A binder for this site on RuvC, the bacterial enzyme that cuts Holliday junctions, faces a mixed surface. Oily side chains lie among lysines and beside an acidic strand, so covering them risks stripping water from charged groups without offering new partners.

Target sequence: MVIIGIDPGLNKLGFGLIKKDGKDFEVLDYGVIRPPSRYSFQNKLGYLHNELKKIFEKFNPEITVIEEIYVGKNLKVALKVGQVIGIAIGISFEKNTKIFLISPREVKKNIVGKGGATKEQVKFMVEKLLNIKDIKNFDESDGLAIALSYLYLEKNDLLHIR

Starting binder, a 67-residue miniprotein: RRRRRKINIDLMSSMIDKAKKAAEKYFEKLMKKNGSSSKSKEEIIDKAWEPAAKALFAEYQEFLAAQ

Co-folded model of the target and the binder:
Amino acid sequence: MVIIGIDPGLNKLGFGLIKKDGKDFEVLDYGVIRPPSRYSFQNKLGYLHNELKKIFEKFNPEITVIEEIYVGKNLKVALKVGQVIGIAIGISFEKNTKIFLISPREVKKNIVGKGGATKEQVKFMVEKLLNIKDIKNFDESDGLAIALSYLYLEKNDLLHIR
Amino acid sequence: RRRRRKINIDLMSSMIDKAKKAAEKYFEKLMKKNGSSSKSKEEIIDKAWEPAAKALFAEYQEFLAAQ
Repeated sequence: MVIIGIDPGLNKLGFGLIKKDGKDFEVLDYGVIRPPSRYSFQNKLGYLHNELKKIFEKFNPEITVIEEIYVGKNLKVALKVGQVIGIAIGISFEKNTKIFLISPREVKKNIVGKGGATKEQVKFMVEKLLNIKDIKNFDESDGLAIALSYLYLEKNDLLHIR
Repeated sequence: RRRRRKINIDLMSSMIDKAKKAAEKYFEKLMKKNGSSSKSKEEIIDKAWEPAAKALFAEYQEFLAAQ
């Protein structure tokens, strides 16, 4: 069973791909999609769509886990990221994947054990749990953390409560 | 070319839960020592989490290397 975790963002979209096999799992890939900074908003969305579609074609995930935007201080950023989430949902439906939305607080609770965890703490846990040294940025560690949150929820029989 | 490493899901879940329990034990020690402190349980547990988790994962990394 292949699971993709998505950390949505207009300028950087983080992703993590894992494969569950019985009681074990393995990391298939992780990375960041970075639209050219010179692209317009619409062309950045098109770039994210095309690159994300290629990832879905290559790995054929059965489960898509997307982190929801925290609507805090910057509403304009939240609206733009909401459109990136819409792209990810659209591709997921086109590929008949099962879609899960998860809050940043839930991801932190599942991976660190604390909803108020820092991004450094999330990255530390991801690196140690996966035995990966020096993940280069928070977008990659968050993409992996989002995918791992699905496994944590499934293991603890918590998928139905969300 | 990296070799894919299989990771046990039960072990992953257990390591997360142990890190949380280790931080809670540290919190209990601080409450006995500072009985009148007004700091929230959450804040104290958060500060305890990192050193407890680092110690726990040092043991876990040795276990992975032995596999």

All structures and outcomes here are computed rather than measured, so every verdict on binding is a prediction. Each round mutates the binder, beginning from the running best.

## Round 1

Would I7→V + S13→D + Q61→M strengthen the binder's grip? No, the predicted grip is far weaker.

Originally, binder I7 rests against target F25 and L130, while S13 and Q61 hydrogen-bond to target N156 and the K128 backbone, respectively. The variant cannot be placed reliably, so the cause stays open.

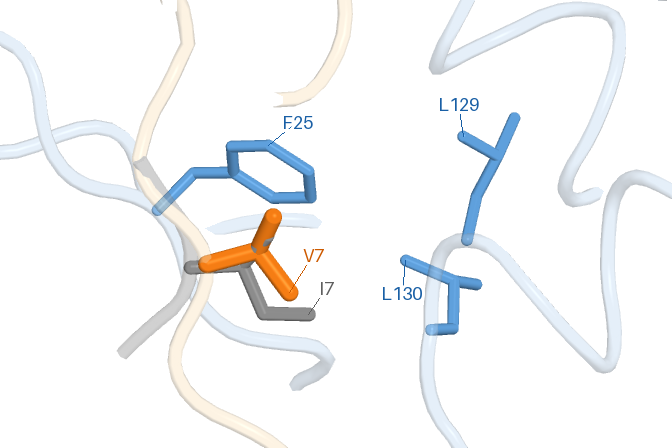
I7→V near target F25, L129 and L130, with the old side chain gray, the new one orange and target residues blue. Only one of the repeated predictions is pictured each time, with dashes for its possible hydrogen bonds; a bond that most other predictions lack is treated as absent in the text.

## Round 2

Keep, cut or indifferent: I9→E + I16→Q + W49→T? Cut; predicted binding worsens greatly.

Binder I9 had covered target F25 and L151, I16 target I111 and L129, and W49 target F124 and M125. No dependable complex emerges, plausibly because three hydrophobic anchors turn polar together.

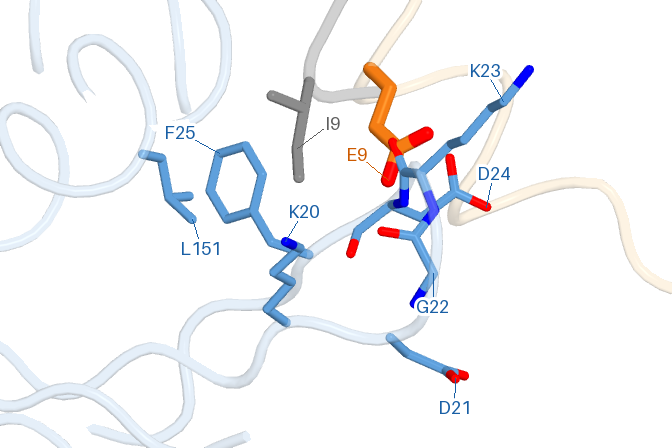
I9→E, overlaid on the earlier pose, near target K23, F25 and L151.

## Round 3

If the binder carried N8→S + S13→V, would binding get stronger? Yes, it is predicted to, and this becomes the running best.

The binder's loop loses position 8's hydrogen bond to target D24. In helix 1, V13 gives up the bond to target N156 and lies against Y152 and K155. Nonpolar contact may repay those losses, though neither mutation is tested alone.

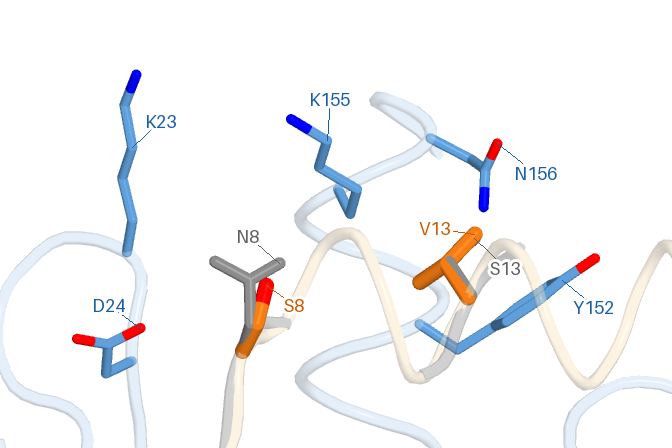
S13→V and N8→S near target D24, Y152, K155 and N156.

## Round 4

Weaker or stronger: the binder with I7→E + D10→N + Y60→A? Far weaker, by prediction.

The variant has no trustworthy placement. Binder position 7 brings charge to where isoleucine met target F25 and L130, and position 10 loses the charge that paired with target K155; either could hurt. Binder Y60 had only grazed target K128.

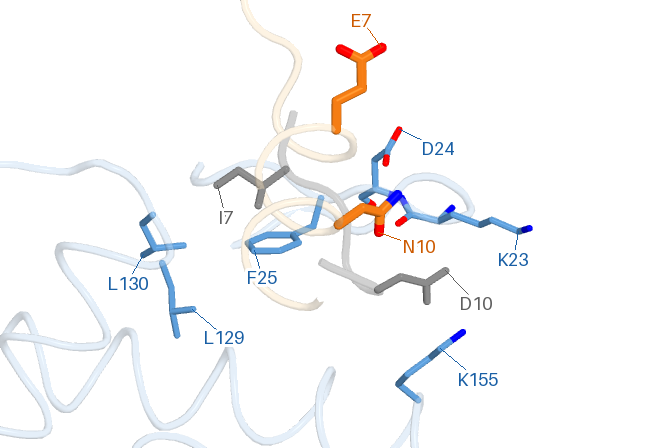
I7→E and D10→N, overlaid on the earlier pose, near target F25, L130 and K155.

## Round 5

Does R3→I + I9→H sacrifice binding strength? No, predicted strength is about preserved, and the running best stays.

Binder I3 gains a backbone hydrogen bond with target V27. Binder H9 bonds to target K20 and the L151 backbone but leaves F25. Gains and losses may cancel.

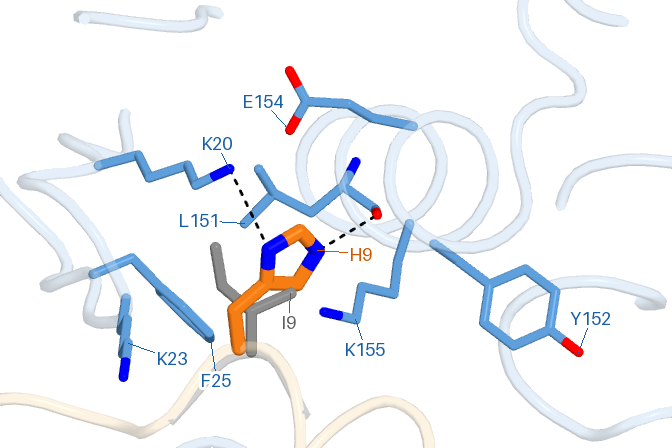
I9→H near target K20, F25 and L151.

## Round 6

Would I7→F + I9→V + I45→D + W49→F tighten the grip? Yes, modelled binding strengthens, and all four carry forward.

Binder F7 still meets target F25 and L130, and V9 still meets target F25 and L151. In helix 2, F49 loses tryptophan's hydrogen bond to the target's V112 backbone but retains most packing, while D45 adds a salt bridge to target K114. That bridge may help, but its share is not isolated.

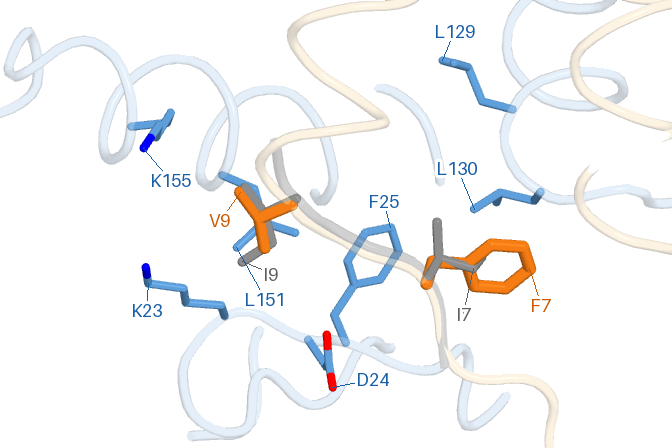
I9→V and I7→F near target F25, L130 and L151.

## Round 7

What is the call on R4→V + F7→W + I16→S + E50→Q: keep, cut or indifferent? Cut; computed binding falls sharply.

No reliable arrangement is found. Valine cannot form binder R4's salt bridge to target E26, and small, polar serine seems a poor substitute for I16 against target I111, M125, L129 and Y152. The other mutations may also contribute.

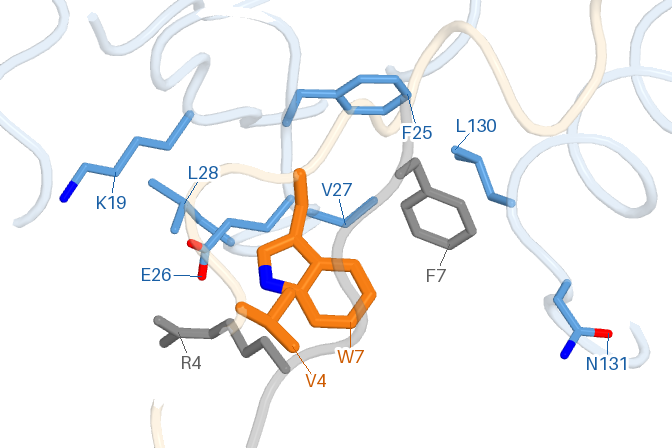
F7→W and R4→V, overlaid on the earlier pose, near target F25, E26 and L130.

## Round 8

With S40→T + D46→N + L56→A, would the binder hold more strongly? Yes, the predicted hold is stronger, giving a new running best.

In helix 2, binder position 46 trades a salt bridge with target K114 for a hydrogen bond to Q121. Its charge may be dispensable, since binder D45 already pairs with that lysine. Positions 40 and 56 make no steady target contact, though indirect effects are possible.

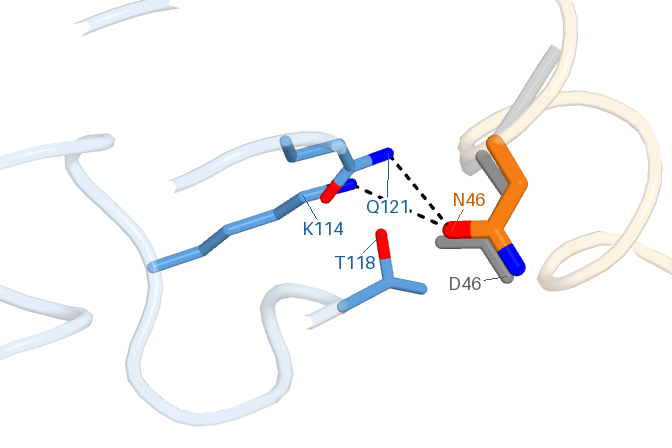
D46→N near target K114, T118 and Q121.

## Round 9

Is the binder weaker or stronger with K6→R + F7→Y + D17→E + A53→Y? Much weaker in the prediction.

Binder R6 adds a salt bridge to target E26, and Y7, E17 and Y53 each gain a hydrogen bond. However, binder I16 and A19 both lose target M125, which Y53 now touches. The bulky tyrosine may crowd helix 1 away.

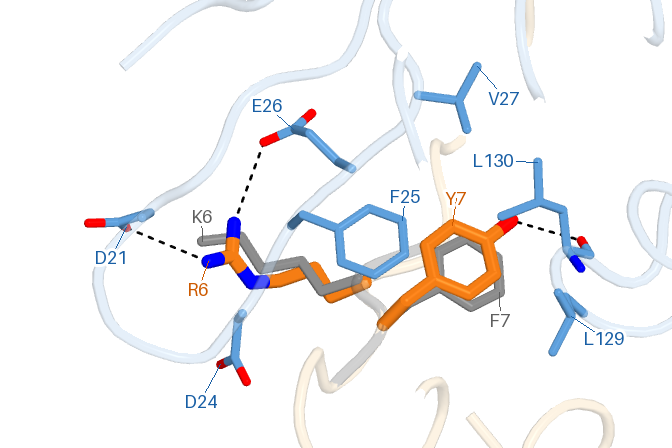
F7→Y and K6→R near target D21, F25, E26 and L130.

## Round 10

Does K20→A + E50→L cost binding strength? Yes, the predicted loss is large.

Binder A20 still touches target G113, and L50 still touches target F124. Elsewhere, binder F49 loses target F124 and R4 loses target L28. Leucine may disturb its neighbor's fit, but these shifts explain the drop only partly.

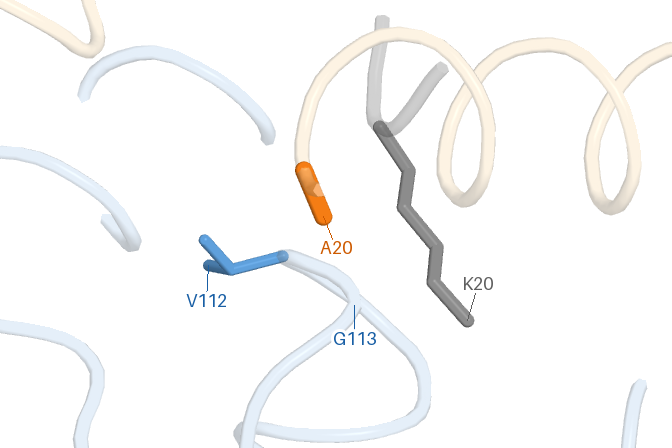
K20→A near target V112 and G113.

## Round 11

Would R5→I + F7→H + K54→L improve the grip? No, the modelled grip weakens greatly.

Binder position 5 stays peripheral, H7 keeps phenylalanine's partners, and L54 settles against target F124 and K128. Yet binder V9 loses target L151, and I16 loses target M125. Polar histidine may suit the oily patch poorly, although the mutations cannot be separated.

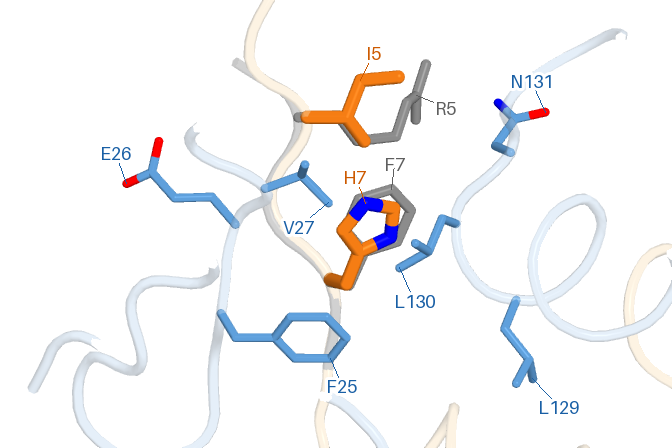
F7→H and R5→I near target F25, E26, L130 and N131.

## Round 12

Keep, cut or indifferent: R5→S + N46→S + A53→P? Cut; expected binding is far worse.

Binder S5 remains marginal, and S46 loses the hydrogen bond to target Q121. Binder P53 still touches target F124, but proline lacks the backbone hydrogen a helix uses and may distort helix 2.

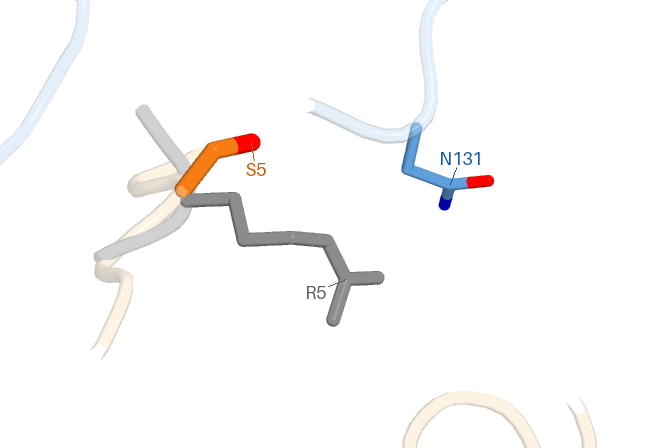
R5→S near target N131.

## Round 13

If the binder carried E50→M + Y60→F, would it bind more tightly? No, it is predicted to weaken instead.

Binder M50 reaches target Q121 as well as F124. Binder F60 lacks the hydroxyl that bonded to the target's L129 backbone and loses steady contact altogether, suggesting that this bond holds the ring in place.

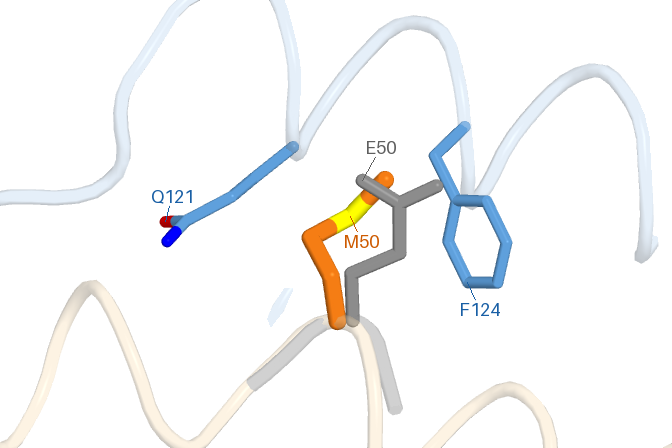
E50→M near target Q121 and F124.

## Round 14

Weaker or stronger: the binder with S8→V + D10→N + A19→S? Far weaker, as computed.

No credible binding position emerges. Binder S8 had little contact, but D10 paired with target K155 and A19 rested on target M125. Removing that charge and making the small contact polar could both be costly.

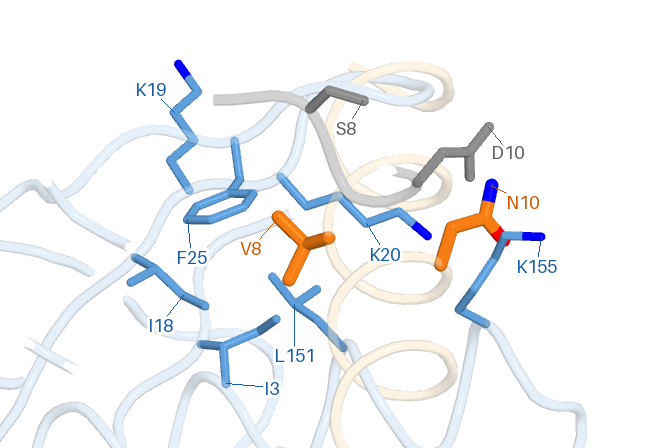
S8→V and D10→N, overlaid on the earlier pose, near target F25, L151 and K155.

## Round 15

Does K6→R + F49→R sacrifice strength? Yes, predicted strength drops steeply.

Binder R6 again adds a bridge to target E26. Binder R49 bonds to the target's V112 backbone and touches K114, but abandons Q121, F124 and M125. Binder I16 and A19 also lose that methionine. The new polar bonds apparently cannot replace this packing.

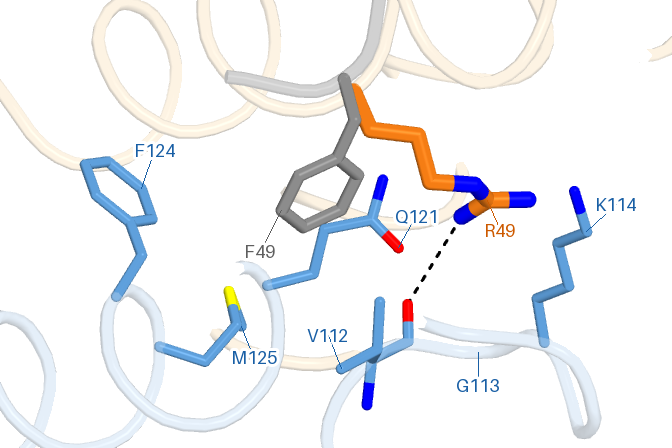
F49→R near target V112, K114, F124 and M125.

## Round 16

Would K20→A + F57→L strengthen the grip? Yes, predicted binding improves, and both are kept.

Binder A20 only brushes the target, while L57 retains target M125 and K128 but releases F124 and L129. Binder M12, D17 and Q61 gain contacts with target L151, Y152 and K128, respectively, so smaller side chains may let the helices resettle. Binder I16 loses target M125 here too, so that loss alone cannot explain earlier setbacks. K20→A also appeared in round 10, suggesting that its partner mutation makes the difference.

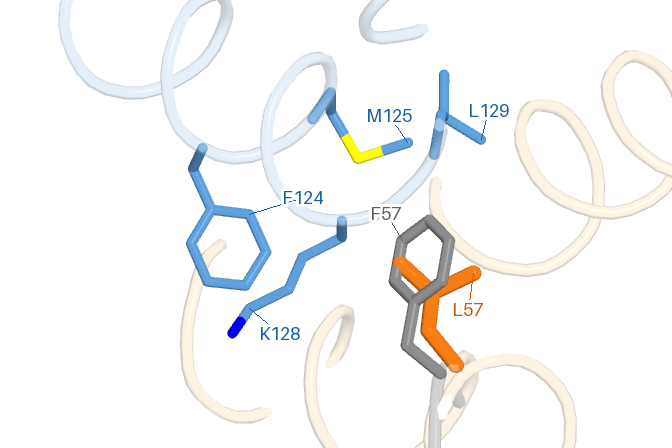
F57→L near target F124, M125, K128 and L129.

## The resulting binder

The overall best combines rounds 3, 6, 8 and 16. Its interface is confidently modelled, and it is predicted to bind far better than the start.

Final sequence: RRRRRKFSVDLMVSMIDKAAKAAEKYFEKLMKKNGSSSKTKEEIDNKAFEPAAKAALAEYQEFLAAQ

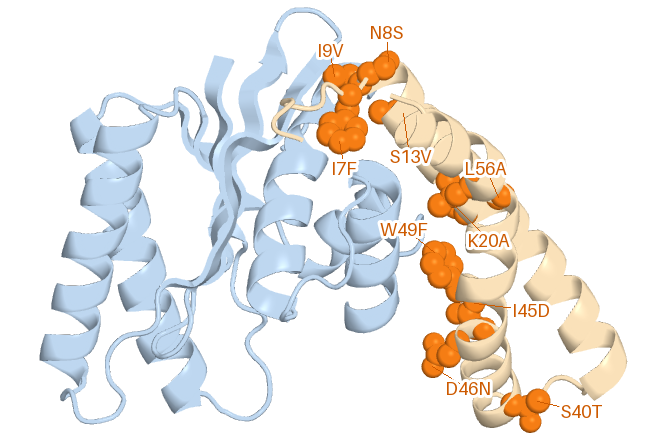
The final complex, with the target pale blue, the binder pale orange and side chains that differ from the start as orange spheres.

The predictions favor a hydrophobic center. Binder F7, V9 and M12 surround target F25, with backbone hydrogen bonds securing positions 7 and 9. Binder V13 and I16 cover target Y152, while A19, F49, A53 and L57 cover the target helix bearing F124 and M125.

Around that center, they favor matched polar partners: binder R4, D10 and D45 opposite target E26, K155 and K114, and hydrogen bonds from binder D17, Y60 and Q61 to target Y152 and the L129 and K128 backbones.

Because mutations came in groups, the cautions are inferences. The predictions disfavor charged or small polar replacements at binder positions 7, 16 and 49, tyrosine or proline at 53, and losing D10, E50 or the Y60 hydroxyl. Extra polar bonds appear to be a poor trade when they displace central packing.